# Varying a minibinder against a PRC-barrel domain protein

The target was a PRC-barrel domain-containing protein from Gammaproteobacteria, possibly a single domain of it. Its binding site was a surface of strands, hydrophobic in part and bordered by polar and acidic residues.

Target sequence: MYTLTHDGDKVGTTKLERGDPTIHAVSGLFDNVGGAKALAGWIKSIGGEEDNGVVFIVLNDAFTLVDHAGNTIKFAEGNLIAVPGEDEAFLDITGLSAEDYHTYFAKHVSAMSDDS

Starting minibinder, 90 residues: SSKLIRFRIRMESKEKLRRALEFVLREAREFMKNYASEETIKRVERRIRKIFSKLLKLPILGATLFLIVDKKGRVYFYVRHGGKHIPVKV

The predicted pose of the binder on its target:
């Protein structure tokens, strides 16, 4: 279980259950208080965009990804996405170091499309 | 379980994009087949084909298409390149 923070405040959690080990990318369903409609409103309030029914923001340096112990996980790019029409949200992370990918997401090494 | 199917398609070449289209159409149909009418499924397939046709005409090397389909035939999508959102109207 991983936590996304913005300016030190918890935004929500994810398991980052899907991965691509060849490019060190992970993604997962995102869980937040108030669901995807609340998340969409919040994303817009901090400069996020809406296009084609998707509300999203490219993660900047105000966002921090932390493990269960509070350790920071560094990444090159990320996207927080809400689909308010379906009340679903996602977190996409790319550009993890090989070390961090292996440390946190080793089980994704052999499973590239697990959607459980 | 998700109410959505989500695709992440890297735009490396026209040939790969055409193959990705065939994959997306097959998977979206399978996802919807027990929940939506054949008319709805065909409408979704036409929408997906329009999105891919637009991207094939304006190849954005290295960009990524994120495409989302729900069980009732709504299609959502966005395009990223180098961490930036690229508006695409279809």
């Amino acid at each position: 279980m991983y936590t996304l923070t913005h300016d030190g405040d918890k935004v929500g959690t994810t398991k980052l259950e899907r991965g691509d080990p060849t490019i060190h990318a992970v993604s997962g369903l995102f869980d937040n208080v108030g669901g995807a409609k609340a998340l969409a409103g919040w994303i817009k309030s901090i400069g996020g965009e809406e296009d084609n029914g998707v509300v999203f923001i490219v993660l900047n340096d105000a966002f921090t990804l932390v493990d269960h112990a509070g350790n920071t996980i560094k990444f090159a790019e990320g996207n927080l996405i809400a689909v308010p029409g379906e009340d679903e949200a996602f977190l996409d992370i790319t550009g993890l170091s090989a070390e961090d990918y292996h440390t946190y997401f080793a089980k994704h090494v052999s499973a590239m499309s697990d959607d459980s | 379980s998700s109410k959505l199917i989500r695709f992440r398609i890297r735009m490396e070449s026209k040939e790969k994009l055409r193959r990705a289209l065939e994959f997306v159409l097959r998977e979206a149909r399978e996802f919807m087949k027990n929940y939506a009418s054949e008319e709805t499924i065909k409408r979704v397939e036409r929408r997906i084909r329009k999105i891919f046709s637009k991207l094939l005409k304006l190849p954005i090397l290295g960009a990524t298409l994120f495409l989302i389909v729900d069980k009732k035939g709504r299609v959502y999508f966005y395009v990223r390149h180098g961490g930036k959102h690229i508006p695409v109207k279809v």

All structures and outcomes here came from computer predictions, and none was measured in an experiment.

The site included the target's hydrophobic V54, F56, V58, I81, V83 and F90, a loop carrying N52, and the acidic E49, D51, E86, E88 and D92. The starting binder faced it with three strands and nearby loops: L4 and R6 lay on the first strand, D70 on the second, and R74, Y76, F77, Y78 and R80 on the third. Every replacement was made in the binder, and each variant was built on and compared with the current lead, initially the starting design.

1. S2->A and F77->A together ranked worse. In the binder's opening loop, S2 had hydrogen-bonded to target E88, while F77 on the third strand had rested against target N52 and formed a backbone hydrogen bond with it. The variant could not be placed reliably on the target, and neither replacement could be blamed individually.

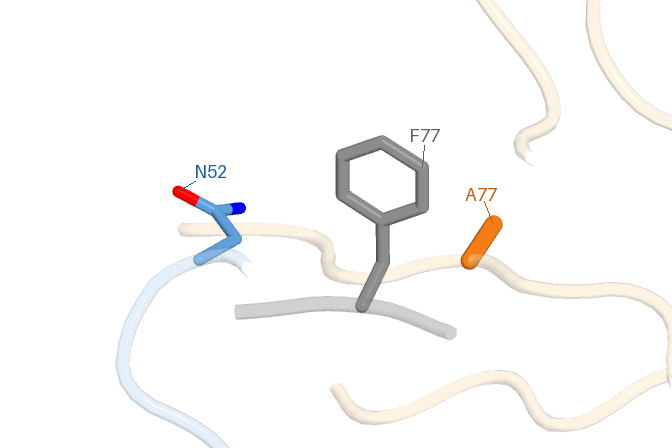
F77->A beside target N52, with the old side chain in gray, the new one in orange and the target in blue. Here and below, any dashes link polar atoms that lie close in one sampled model; only those that persist from model to model count as bonds in the text.

2. R10->M, on the first strand, left the ranking essentially unchanged. The arginine had only grazed target I23, and methionine found no lasting contact, suggesting that this position contributed little to the interface.

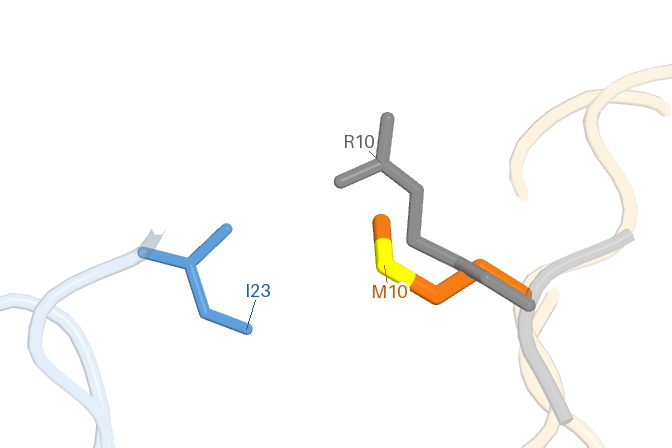
R10->M with target I23.

3. With G82->Q, in a binder loop, the modelled interface held steady. Neither glycine nor glutamine engaged the target consistently, so the added polar side chain was apparently tolerated without finding a partner.

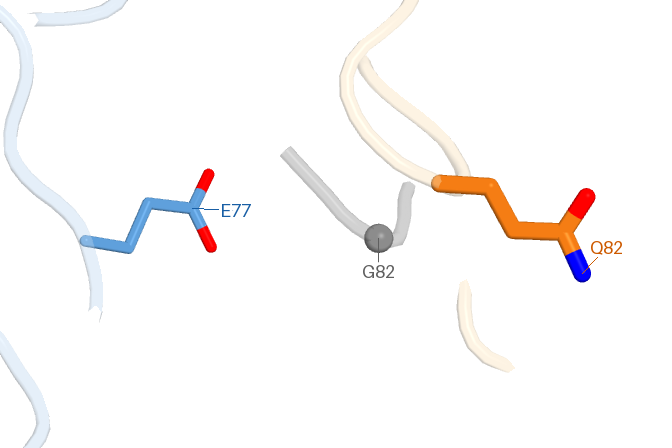
G82->Q with target E77.

4. R74->V, on the third strand, was expected to enhance affinity. A salt bridge to target E86 gave way to a glancing contact, while binder V88 gained a backbone hydrogen bond to target N52. The long arginine may have hindered the seating of the binder more than its charge pairing helped. V74 was carried forward in the current lead.

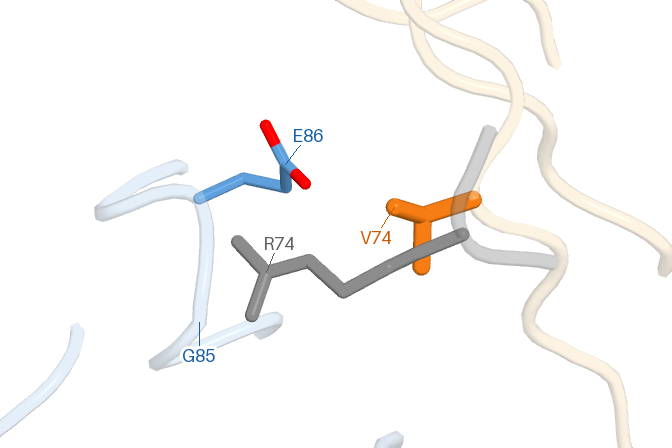
R74->V with target G85 and E86.

5. The modelled interface deteriorated with R8->A, on the first strand. Arginine had merely brushed target T94, and alanine made no stable contact. So small a loss hardly explained the result, although a positive charge may have been useful near this acidic target.

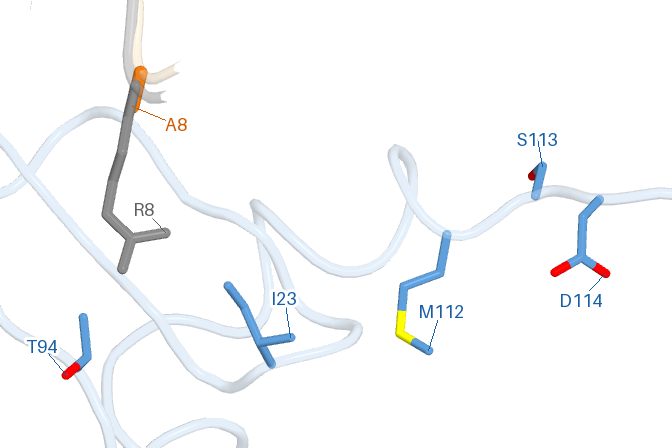
R8->A with target I23, T94, M112, S113 and D114.

6. L4->F, on the first strand, ranked far worse. Leucine had nestled among target V83, E86, E88 and F90, whereas the phenylalanine variant had no dependable docked arrangement. The larger, rigid ring probably did not fit the space available.

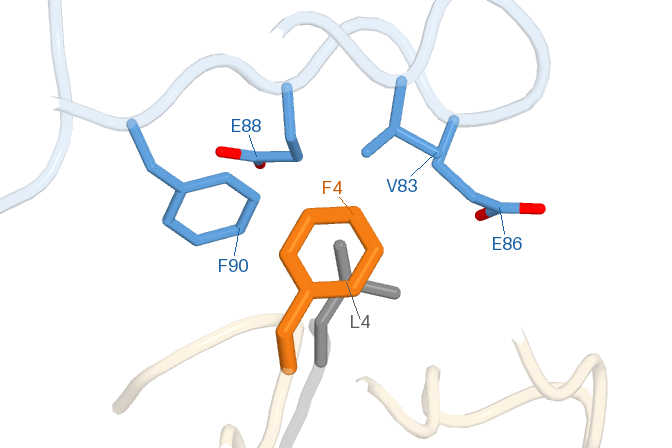
L4->F among target V83, E86, E88 and F90.

7. Y78->E, on the third strand, was expected to reduce affinity sharply. The tyrosine had lain against target V54 and F56, and without it the binder's position became uncertain. Glutamate likely removed aromatic cover from this hydrophobic patch while introducing a charge that would be costly to bury.

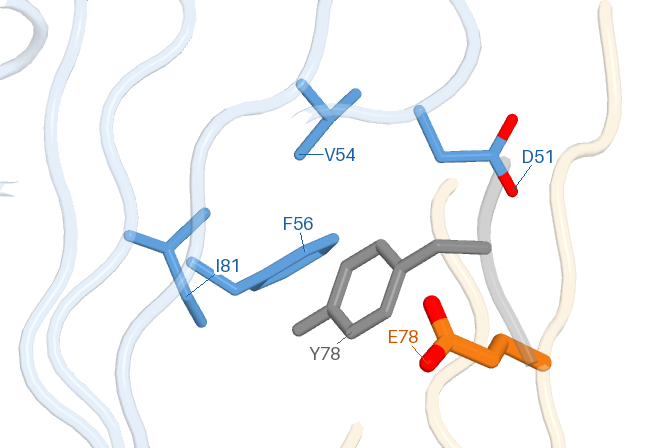
Y78->E with target D51, V54, F56 and I81.

8. L4->I made the modelled interface deteriorate severely. Leucine's fit against target V83, E86, E88 and F90 gave way to a complex too uncertain to interpret. Isoleucine has the same size but branches closer to the backbone, so this result and the phenylalanine one suggested that shape mattered here beyond hydrophobicity.

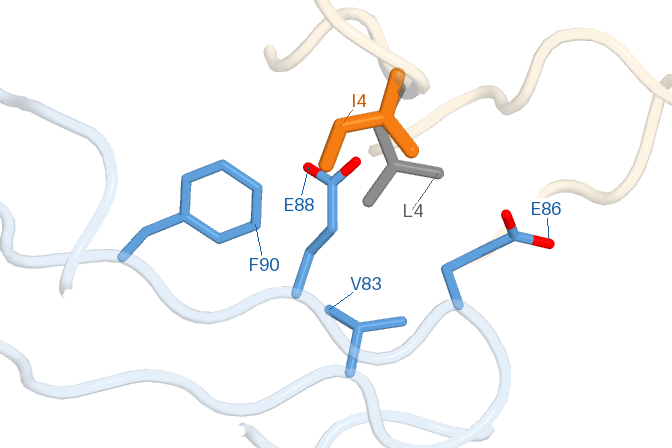
L4->I among target V83, E86, E88 and F90.

9. D70->S, on the second strand, ranked far better. Aspartate had held its negative charge close to that of target E86. Serine kept the contact with a small, neutral side chain, which most plausibly relieved the repulsion. S70 joined V74 in the current lead.

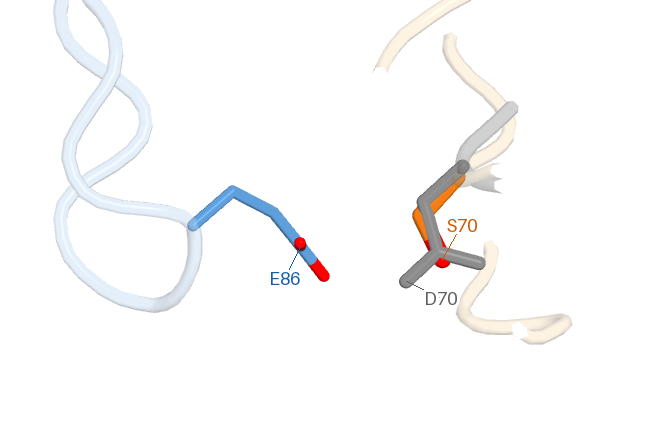
D70->S beside target E86.

10. R6->F, on the first strand, was expected to leave affinity about the same. Arginine had contacted target F90 and formed a salt bridge with target D92; phenylalanine lay against both, plus target S27 and I81. Binder R8, F66 and I68 gained contacts, but binder K89 lost its salt bridge to target D51. Added packing seemed to offset lost charge pairing, and R6 stayed.

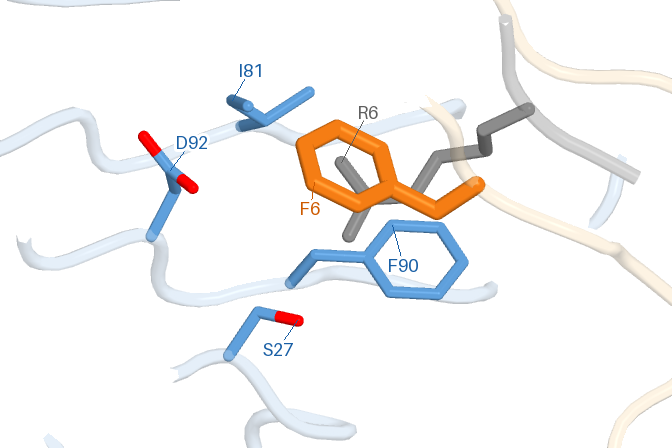
R6->F with target S27, I81, F90 and D92.

11. F77->Y ranked level with the current lead. Tyrosine preserved both the backbone hydrogen bond and the close contact with target N52. Its extra hydroxyl appeared to add nothing, and phenylalanine was retained.

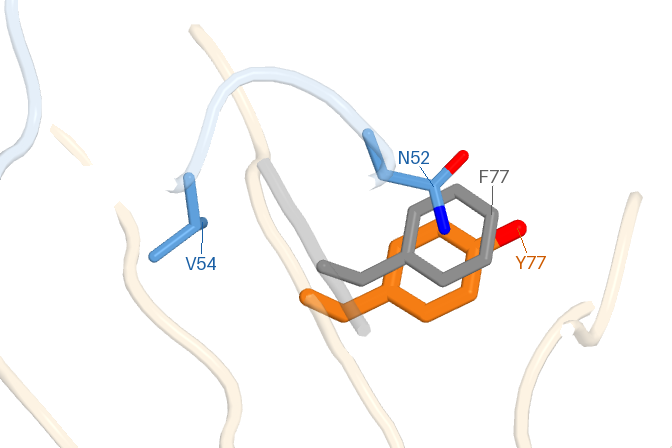
F77->Y with target N52 and V54.

12. Y76->Q and R80->L, both on the third strand, together ranked far worse. Tyrosine had covered target G53, V54, V83 and E86 and hydrogen-bonded to the last; glutamine instead met target N52 and V54 and bonded to the backbone of target G53. Leucine exchanged arginine's faint contacts for one with target F56. Binder Y78 gained a hydrogen bond, but binder V88 and K89 lost their links to target N52 and D51. This variant alone could not apportion the damage.

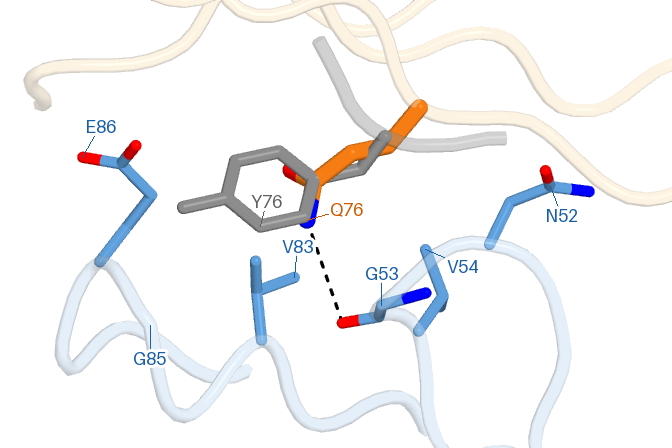
Y76->Q with target N52, G53, V54, V83, G85 and E86.

13. V74->E made no appreciable difference to the ranking. Like valine, glutamate only skimmed target E86, although contacts shifted elsewhere, including the loss of binder R6's salt bridge to target D92. Since even an acid was tolerated, the earlier gain here probably owed more to removing arginine than to adding valine. The current lead kept V74.

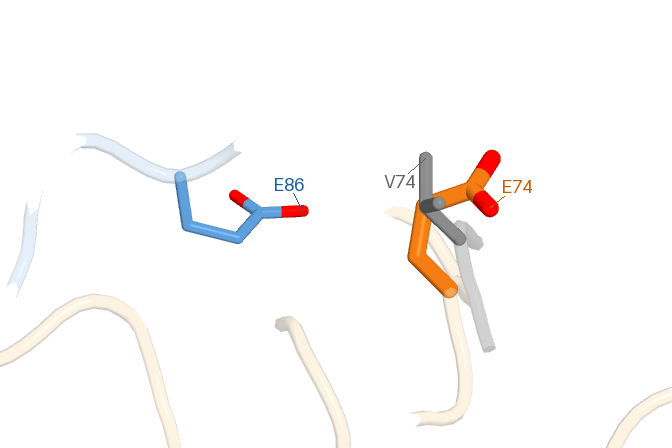
V74->E beside target E86.

14. With R80->L alone, the modelled interface improved. Arginine had made only marginal contact with target V58, E77 and N79, whereas leucine settled against V58, a suitable hydrophobic partner. Binder R8 gained contact with target T94, and binder R6 traded its salt bridge for a hydrogen bond to target S27, near the like-charged target R18. L80 entered the current lead. The loss in variant 12 thus pointed to Y76->Q, alone or in combination.

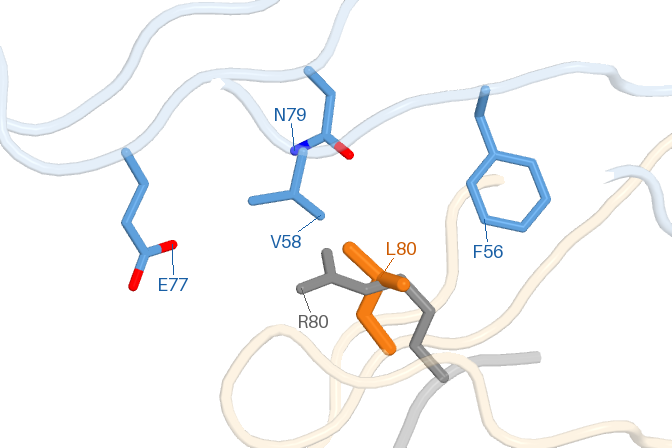
R80->L with target F56, V58, E77 and N79.

15. F77->R was expected to reduce affinity greatly. Arginine formed a salt bridge with target D51 but gave up the backbone hydrogen bond and close fit with target N52, and binder K3 lost packing against target E88. Binder R6 regained its salt bridge to target D92. The new charge pairs apparently could not replace the hold on the target's loop that both aromatic residues had supported.

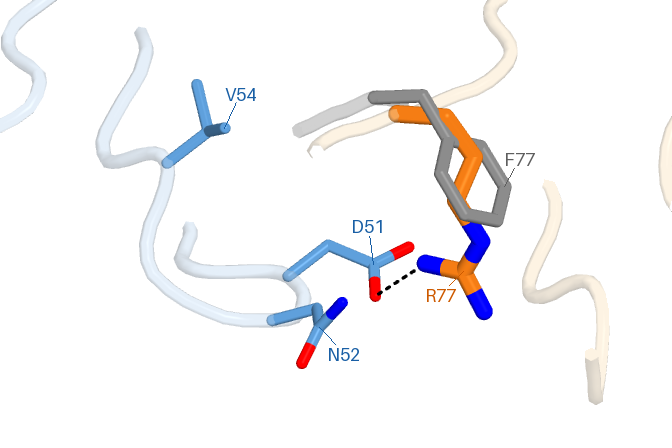
F77->R with target D51, N52 and V54.

16. R6->F, now in the presence of L80, ranked about the same as the current lead. The ring contacted target S27, I81, F90 and D92, and binder I68 reached target F90. Added packing and relief from the nearby charge of target R18 may have been balanced by the lost hydrogen bond to target S27. The replacement was not kept.

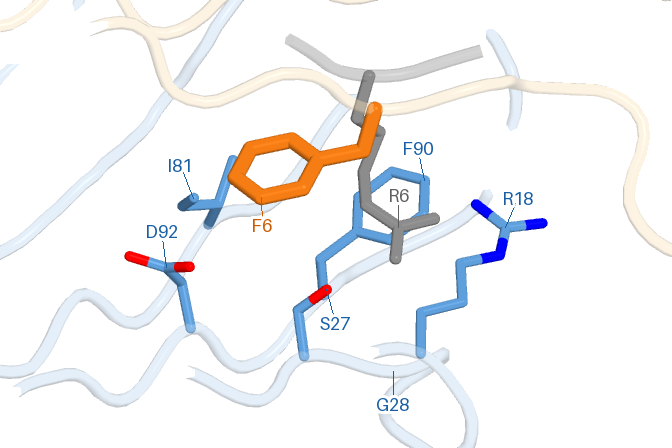
R6->F with target R18, S27, G28, I81, F90 and D92.

17. F66->V, on the second strand, ranked worse. Phenylalanine had leaned on target N79, while the shorter valine had no consistent partner. The salt bridge from binder R8 to target D92 and the hydrogen bond from binder Y78 to target N79 also disappeared, suggesting that the ring helped organize its neighbours.

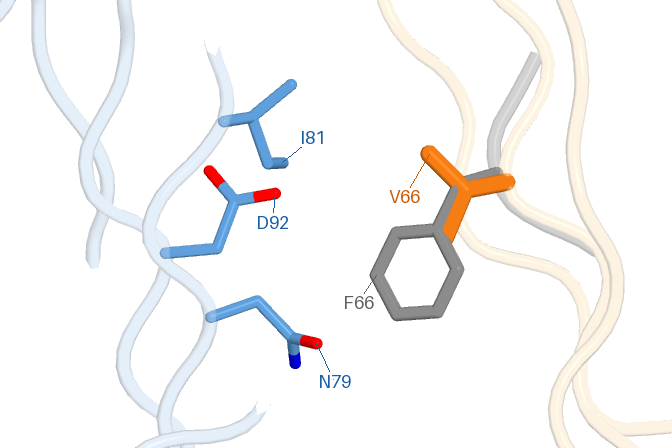
F66->V with target N79, I81 and D92.

18. Predicted affinity stayed about level with I68->L, on the second strand. Isoleucine had lightly touched target V54, I81 and V83; leucine sat against target F90. The salt bridge to target D92 passed from binder R8 to binder R6, and binder L4 lost contact with target E88. These exchanges seemed to cancel, leaving the current lead in place.

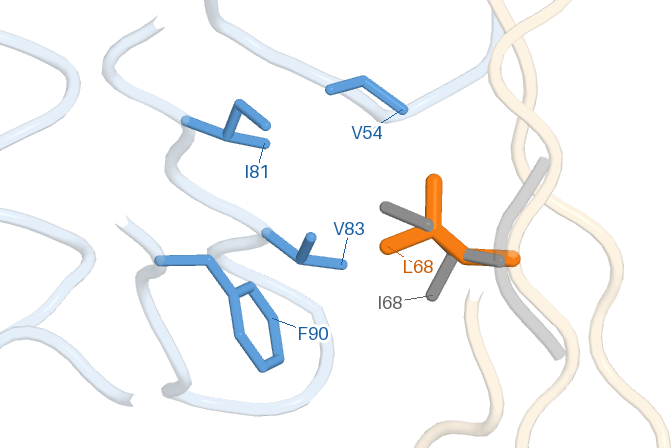
I68->L with target V54, I81, V83 and F90.

19. R6->L and I68->L together were expected to enhance affinity. L6 lay against target I81 and F90, shedding arginine's hydrogen bond to target S27 and its proximity to target R18, while L68 met target V83 and F90. Binder F66 gained contacts with target I81 and D92, and binder L4 exchanged packing against target E88 for a backbone hydrogen bond. Because I68->L alone had been neutral, the gain came from R6->L or from the two leucines fitting together. Both were kept.

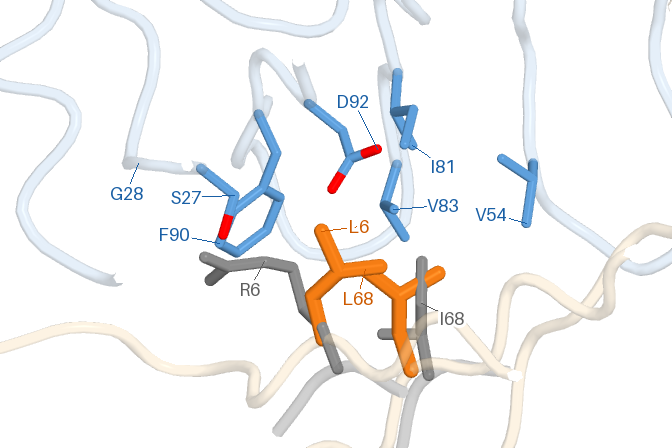
R6->L and I68->L with target S27, G28, V54, I81, V83, F90 and D92.

Variant 19 was the best design overall, carrying R6->L, I68->L, D70->S, R74->V and R80->L. It ranked far better than the start, and its interface was predicted with confidence.

Final sequence: SSKLILFRIRMESKEKLRRALEFVLREAREFMKNYASEETIKRVERRIRKIFSKLLKLPILGATLFLLVSKKGVVYFYVLHGGKHIPVKV

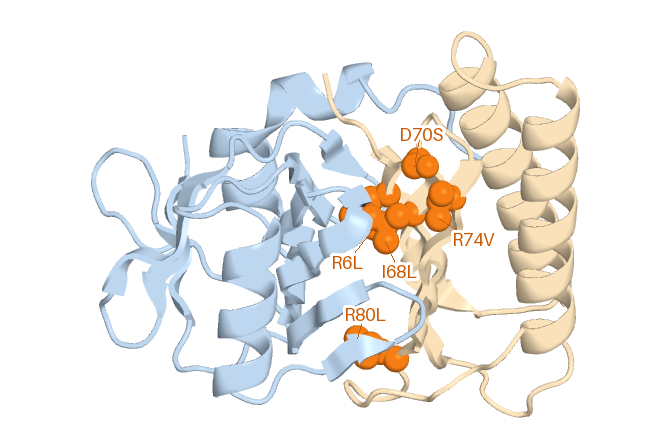
The whole final complex, with the target in pale blue, the binder in pale orange and the side chains that differ from the start as orange spheres.

Against this target, the predictions favored well-fitted hydrophobic side chains across all three binder strands. Leucines at binder positions 4, 6 and 68 covered target I81, V83 and F90, and a leucine at 80 met target V58. Aromatic residues were preferred at binder positions 66, 76 and 78, with either phenylalanine or tyrosine at 77 beside target N52. Polar contacts completed the modelled interface: binder S2 and K3 with target E88, binder R8 with target D92, binder H85 with target E49 and D51, and the backbone of binder V88 with target N52.

Near target E86, the predictions preferred neutral serine to aspartate at binder position 70 and valine to arginine at 74, where glutamate was also tolerated. They argued against changing the shape of binder L4, shortening R8 or F66, or exchanging the rings at 76 to 78 for the polar or charged residues tried. A salt bridge alone was no assurance of a better rank, even on this acidic surface.